Variants of a nanobody against dynein light chain roadblock

The target is dynein light chain roadblock: MLSLFQAEAEYSVEETLKTLQNQEGFQGFIIINKEGIVIRSSLDIESARQYACHVHRLVMKTRSTMQVIEPQSDLTILKVLSKKNEILIAPDKDYLVIIIQDPSD

The starting nanobody, numbered sequentially along the chain: QVQLVESGGGLVQAGDSLRLSCAASGLTGIILGMGWFRQAPGREREFVASISLILGRAYGTDSVKGRFAISRDNAKNTMYLQMNSLKPEDTAVYYCAASRGGWSGGNYDYWGQGTQVTVSS

Modelled complex:
Amino acid sequence: MLSLFQAEAEYSVEETLKTLQNQEGFQGFIIINKEGIVIRSSLDIESARQYACHVHRLVMKTRSTMQVIEPQSDLTILKVLSKKNEILIAPDKDYLVIIIQDPSD
Amino acid sequence: QVQLVESGGGLVQAGDSLRLSCAASGLTGIILGMGWFRQAPGREREFVASISLILGRAYGTDSVKGRFAISRDNAKNTMYLQMNSLKPEDTAVYYCAASRGGWSGGNYDYWGQGTQVTVSS
Repeated sequence: MLSLFQAEAEYSVEETLKTLQNQEGFQGFIIINKEGIVIRSSLDIESARQYACHVHRLVMKTRSTMQVIEPQSDLTILKVLSKKNEILIAPDKDYLVIIIQDPSD
Repeated sequence: QVQLVESGGGLVQAGDSLRLSCAASGLTGIILGMGWFRQAPGREREFVASISLILGRAYGTDSVKGRFAISRDNAKNTMYLQMNSLKPEDTAVYYCAASRGGWSGGNYDYWGQGTQVTVSS
């Protein structure tokens, strides 16, 4: 089904992920499928599955809520900001991308 | 400080091609996506195309699909917009943008100054 990362000739996802992992404030990423299964992650598998399970449920509820409030719109991003973390949750076709990073301003 | 500098704009005839470049520098935060927007006189700025730096996928508005292609060269920190089969309605100022919070929609955090593309009939 998925070609996990289709790179254009001038673009390397693997190189980009390496660069991201070296940036200040980056804590981790998880990519999950529509069933909540971890496809790829920078975290250990136990942590990745914990994020995947709970974030998948959160996104499903958020989408359900959006269908009531604004039925012609799709969820594009969900940000969860806590004292220690910013969790960016970006749905993308068949996948959900989760970025954990230090809070920005 | 993040700076985005567009180049490659100009005056062309309908049916011609142009390649826009966006050179990025000062990338000190985490950037998840980059994109191109355009604004014609008297119109709201509109999304043209974007690329996810995490997934390596390109996205584009319907009016440009099949004609425009977006790509990125990580080694040069440069994003490109290849514009083929240009039409007069593609005339606009084209802006490069970068986002810390997404790639296919939502708000972009950094913007370039824009480059003019004019397509005459």

All structures and binding changes are computed predictions, not measurements.

The first variant carries L32F in CDR1, where the leucine rests against target I99. Predicted binding worsens, and the starting design remains the running best. No reliable pose emerges, so contacts cannot explain the loss.

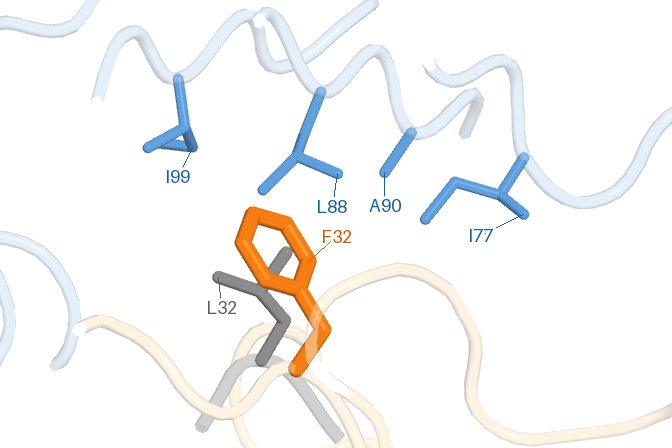
L32F near target I77, L88, A90 and I99, with the old side chain gray, the new one orange and target residues blue. The close-ups each come from a single predicted structure, whose polar contacts are dashed; some don't hold up in repeat predictions, and the text doesn't count them.

The next variant combines I54Y and L55Y in CDR2 with G101N and G102S in CDR3. I54 contacts target L17, L55 contacts target D92 and V97, and the glycines graze target I77. It is predicted to engage the target less strongly than the running best. Its placement is uncertain, although two tyrosines may crowd this largely nonpolar patch.

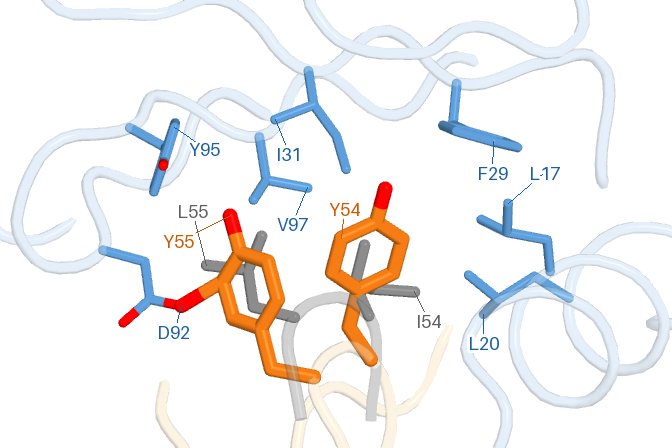
I54Y and L55Y near target L17, I31, D92 and V97.

R57F replaces a CDR2 arginine that forms a salt bridge with target D92 and leans on target Y95. Predicted binding is greatly enhanced, and this becomes the running best. F57 lies against target D92, K93 and Y95, binder S52 gains a hydrogen bond to D92, and binder Y59 gains one to the K93 backbone. Binder I30, L32 and I54 lose their links to target Q23, I99 and L17, respectively. The ring probably fits this loop better than a flexible cation beside K93.

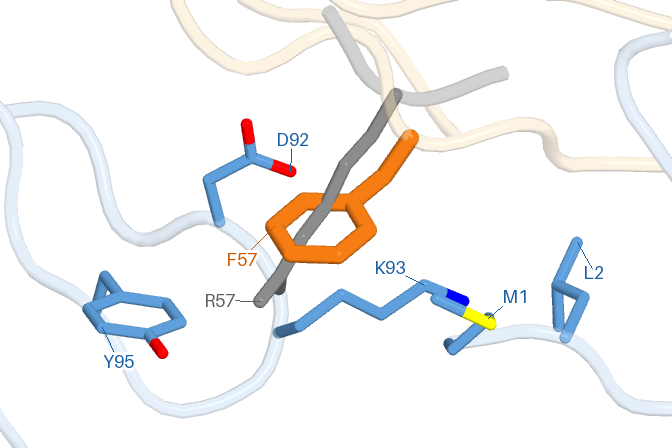
R57F with target D92, K93 and Y95.

L32F is next paired with W103Y. L32 now only brushes target I77, A90 and I99, while W103 contacts target A90, P91 and D92, hydrogen bonding to the last two. Predicted binding improves, and both edits carry forward. F32 settles against target I77, L88, A90 and I99. Y103 loses the hydrogen bonds but reaches target V97, and binder G101 gains a backbone hydrogen bond to target T76. The phenylalanine plausibly fills a hydrophobic patch, but its earlier loss suggests a dependence on F57, Y103 or both.

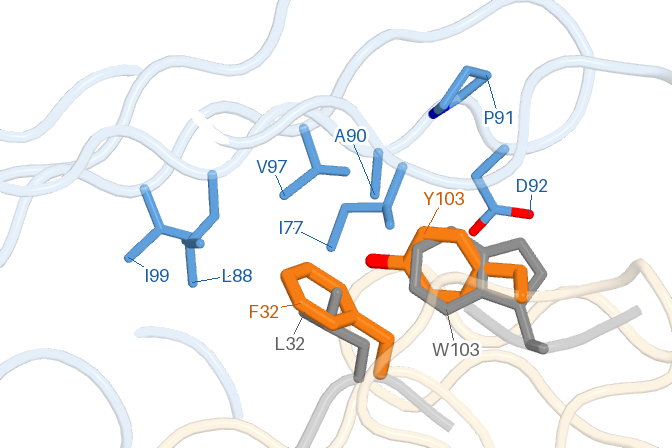
W103Y and L32F with target I77, L88, A90, P91, D92 and I99.

S52A removes a hydroxyl bonded to target D92, and G105T replaces a glycine that skims target T76. The variant is predicted to bind less strongly than the running best. T105 reaches target L2, but neither A52 nor binder Y59 hydrogen bonds to D92. Leaving the carboxylate without these partners is a likely cost.

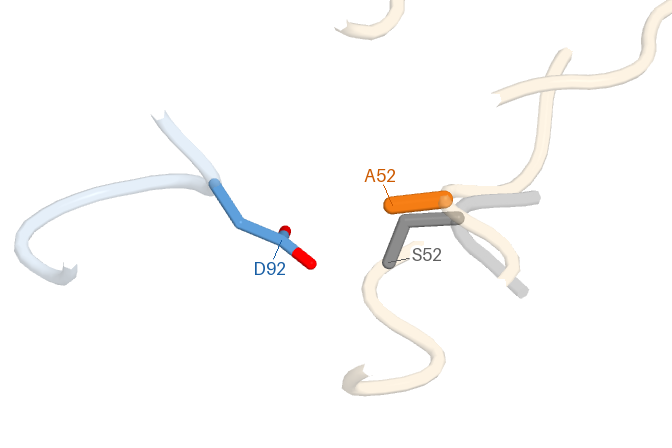
S52A beside target D92.

L53R, I54D, S104D and G105Q come together. L53 makes a backbone hydrogen bond to target Y11, I54 now rests on target V97, and S104 and G105 lightly touch target T76. Predicted binding is sharply diminished. There is no dependable pose, though placing aspartate on a nonpolar contact may contribute.

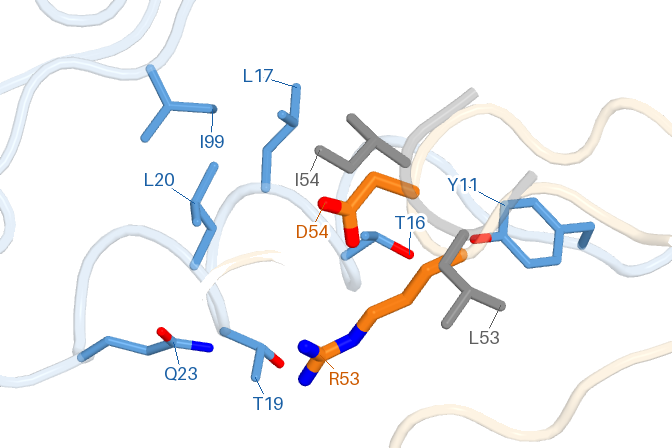
I54D and L53R, overlaid on the earlier design's pose, near target Y11, T16, L17 and L20.

Another variant combines S52N, F57R, A58V and Y103W. S52 bonds to target D92, F57 covers target D92, K93 and Y95, A58 grazes target F5 and K93, and Y103 contacts target A90 to D92 and V97. Predicted binding worsens greatly. N52 keeps the hydrogen bond, V58 meets target Q6, W103 bonds to the target P91 backbone, and R57 restores the salt bridge, but binder Y59 stops packing on K93. Reversing the earlier gain at 57 is the likeliest cause.

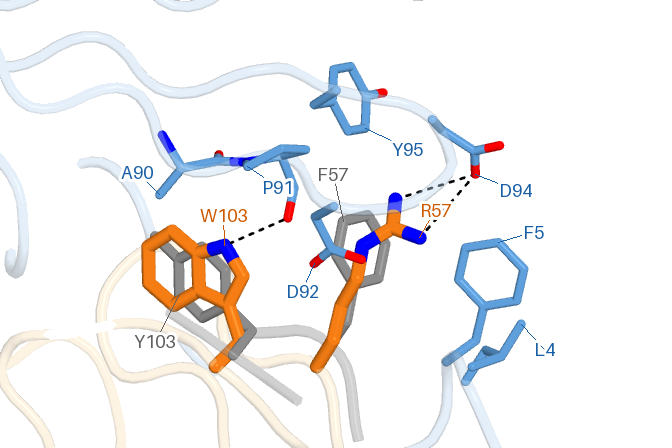
F57R and Y103W with target A90, P91, D92 and Y95.

T28K changes a CDR1 residue with no consistent target contact. The variant is predicted to bind about as strongly as the running best and is not retained. K28 also lacks a lasting contact, which probably explains the tolerance.

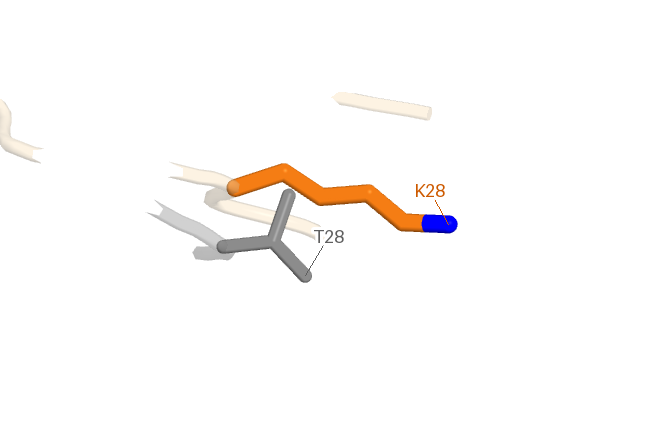
T28K, with no target residue close enough to draw.

L53V, A58V, R100Q and Y103V follow. L53 bonds through its backbone to target Y11, A58 brushes target F5 and K93, R100 brushes target I77 and K79, and Y103 spans target A90 to D92 and V97. Predicted binding is enhanced, and all four edits enter the running best. V53 keeps the backbone bond, Q100 stays peripheral, and V103 contacts only D92. V58 packs against target F5, Q6 and A7, a plausible source of the gain, although no edit is isolated.

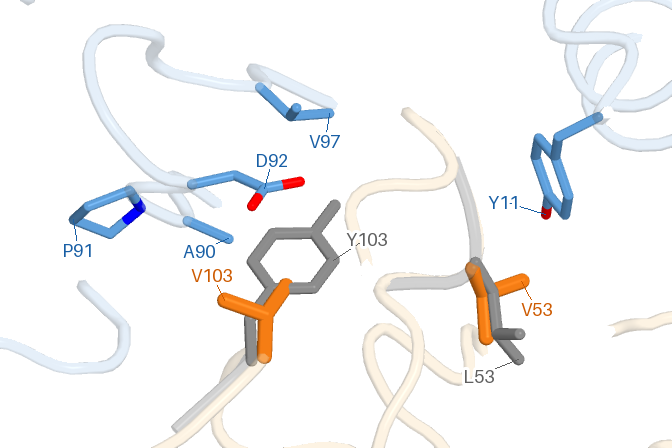
Y103V and L53V with target Y11, A90, P91, D92 and V97.

The next edits are I30F, L55Q, G56D and G102N. I30 touches target L88, and L55 nestles among target I31, D92, Y95 and V97. G56 skims target Y11, and G102 skims target T76 and I77. Predicted binding worsens greatly. The pose is unresolved, but a polar amide may suit the mostly hydrophobic site at 55 poorly.

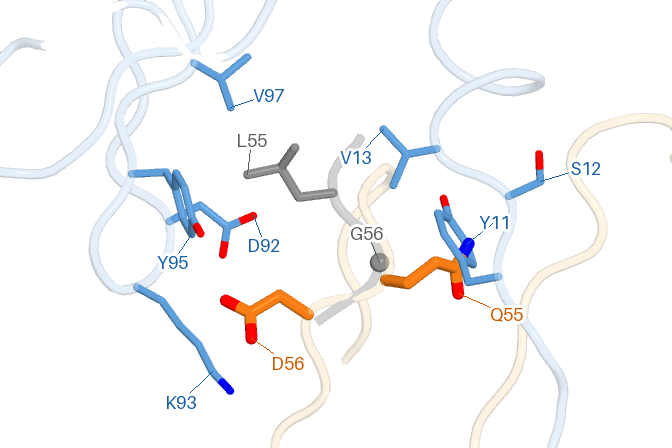
L55Q and G56D, overlaid on the earlier design's pose, near target Y11, D92, Y95 and V97.

I51V, V53Y, I54Q and G101F alter residues that respectively pack against target Y11, bond to it through the backbone, rest on target V97 and bond to target T76. The variant is predicted to engage far less strongly than the running best. Without a trustworthy pose the cause is unclear, though losing the hydrophobic side chain at 54 may again matter.

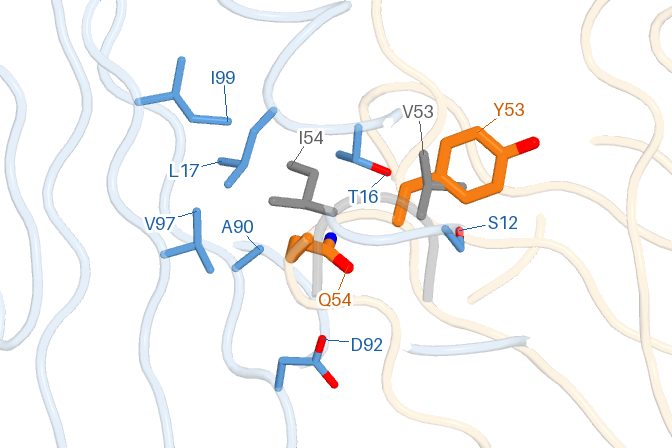
I54Q and V53Y near target T16, L17, V97 and I99.

F57W enlarges the ring lying on target D92, K93 and Y95. Predicted binding is diminished. W57 keeps K93 and Y95 but leaves D92, and binder Y59, G101 and V103 each lose a contact. The indole seems too large to sit here without disturbing its neighbors.

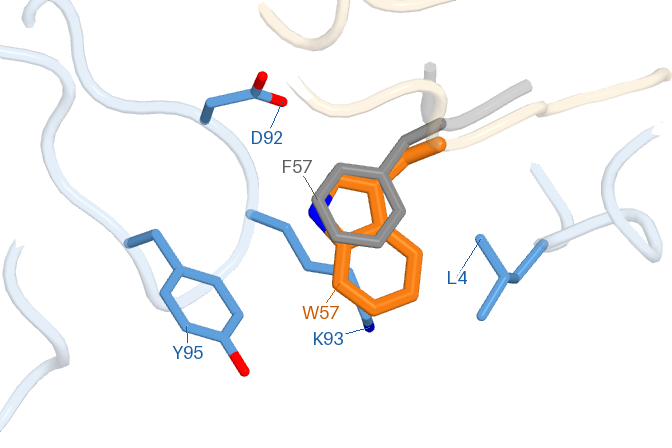
F57W with target D92, K93 and Y95.

L55F and Y59F change the leucine among target I31, D92, Y95 and V97 and the tyrosine that bonds to D92 and leans on target K93. Predicted binding worsens. F55 keeps its contacts and adds target V13, while F59 retains K93 but cannot bond to D92. The missing hydroxyl may be responsible, though bulk at 55 could also contribute.

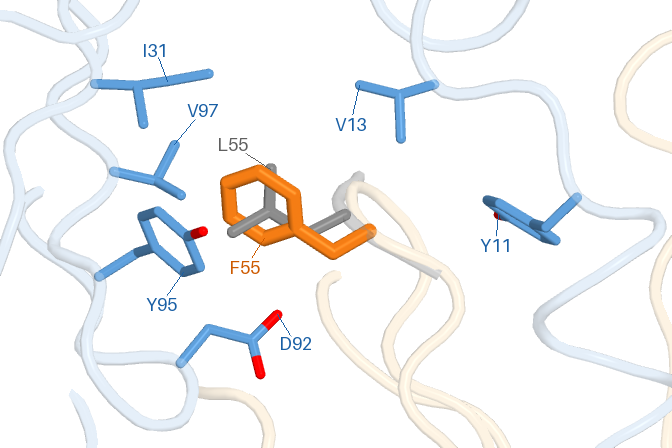
L55F with target V13, I31, D92, Y95 and V97.

L55I reshapes the same leucine, and S104G removes a side chain that grazes target T76. The variant is predicted to bind far less strongly than the running best. I55 misses target I31, and G104 lies near target D92 and K93. Despite new contacts elsewhere, binder F57 leaves D92 and K93, and binder G101 loses its bond to T76. Altered branching at 55 or a looser CDR3 may shift the interface.

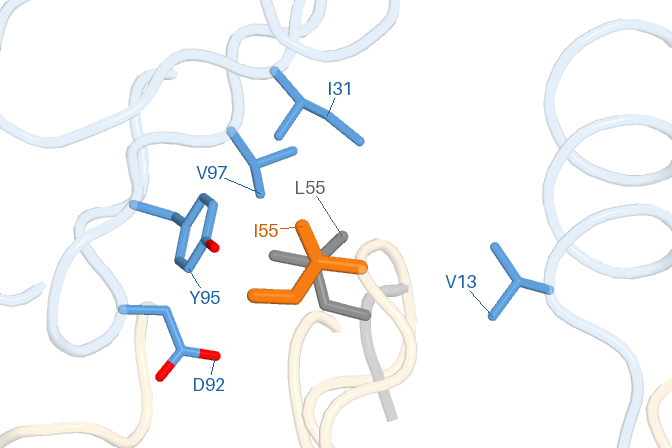
L55I with target I31, D92, Y95 and V97.

F57Y adds a hydroxyl to the ring on target D92, K93 and Y95, while G102P replaces a glycine brushing target T76 and I77. Predicted binding is sharply diminished. Y57 loses Y95. P102 contacts T76, but binder G101 loses its bond there and binder V103 leaves D92. Proline may distort CDR3, although the hydroxyl could share the cost.

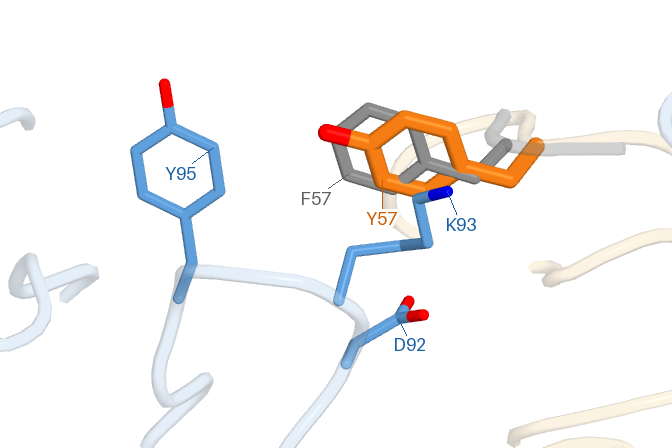
F57Y with target D92, K93 and Y95.

F32I and V53T change the ring on target I77, L88, A90 and I99 and the valine whose backbone bonds to target Y11. Predicted binding worsens. T53 preserves the bond, but I32 only grazes I77, A90 and I99, suggesting that it underfills the patch in this background.

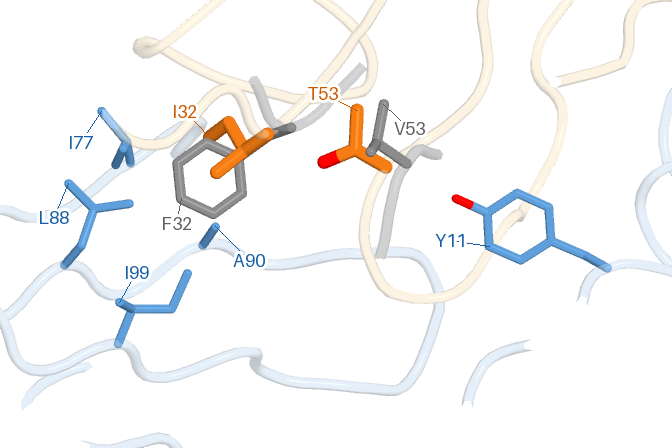
F32I and V53T with target Y11, I77, L88, A90 and I99.

I30F, F32V, V58Y and G105K are combined. I30 touches target L88, F32 covers the same hydrophobic patch, V58 contacts target F5, Q6 and A7, and G105 skims target T76. The variant is predicted to engage less strongly than the running best. F30 adds target L20 and I99, but V32 keeps only target A90, Y58 merely brushes target K93, and K105 has no stable partner. Lost packing at 32 and 58 probably outweighs the additions.

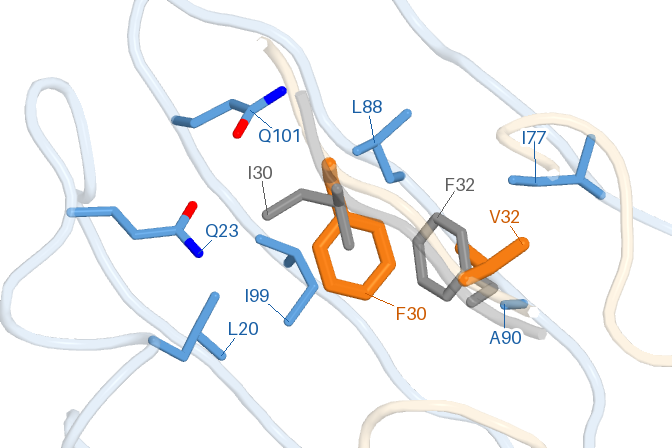
I30F and F32V with target L20, I77, L88, A90 and I99.

The overall best carries L32F, L53V, R57F, A58V, R100Q and W103V, and is predicted, with a confident interface, to bind far better than the start: QVQLVESGGGLVQAGDSLRLSCAASGLTGIIFGMGWFRQAPGREREFVASISVILGFVYGTDSVKGRFAISRDNAKNTMYLQMNSLKPEDTAVYYCAASQGGVSGGNYDYWGQGTQVTVSS

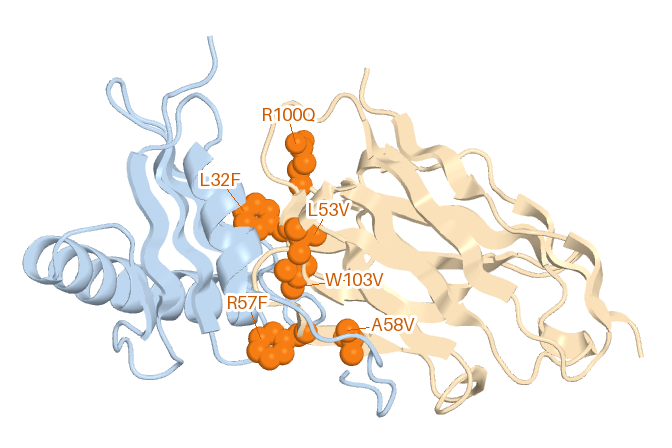
The final complex, with the target pale blue, the binder pale orange and side chains differing from the start as orange spheres.

The predictions favor a binder centered on CDR2. The clearest preference is phenylalanine at 57, against target D92, K93 and Y95, over arginine or tryptophan. Evidence from combined edits supports hydrogen bond donors S52 and Y59 for target D92, and aliphatic I54 and L55 near target V97. It also supports V58 at target F5, which binder framework residues A49, V64, F68 and I70 also contact. Once F57 and a smaller residue at 103 are present, F32 suits the target patch of I77, L88, A90 and I99. Backbone bonds from binder 53 and 101 reach target Y11 and T76. The predictions argue against polar side chains at 54 and 55, shrinking F32, removing the donors to D92 and, less certainly, replacing the CDR3 glycines.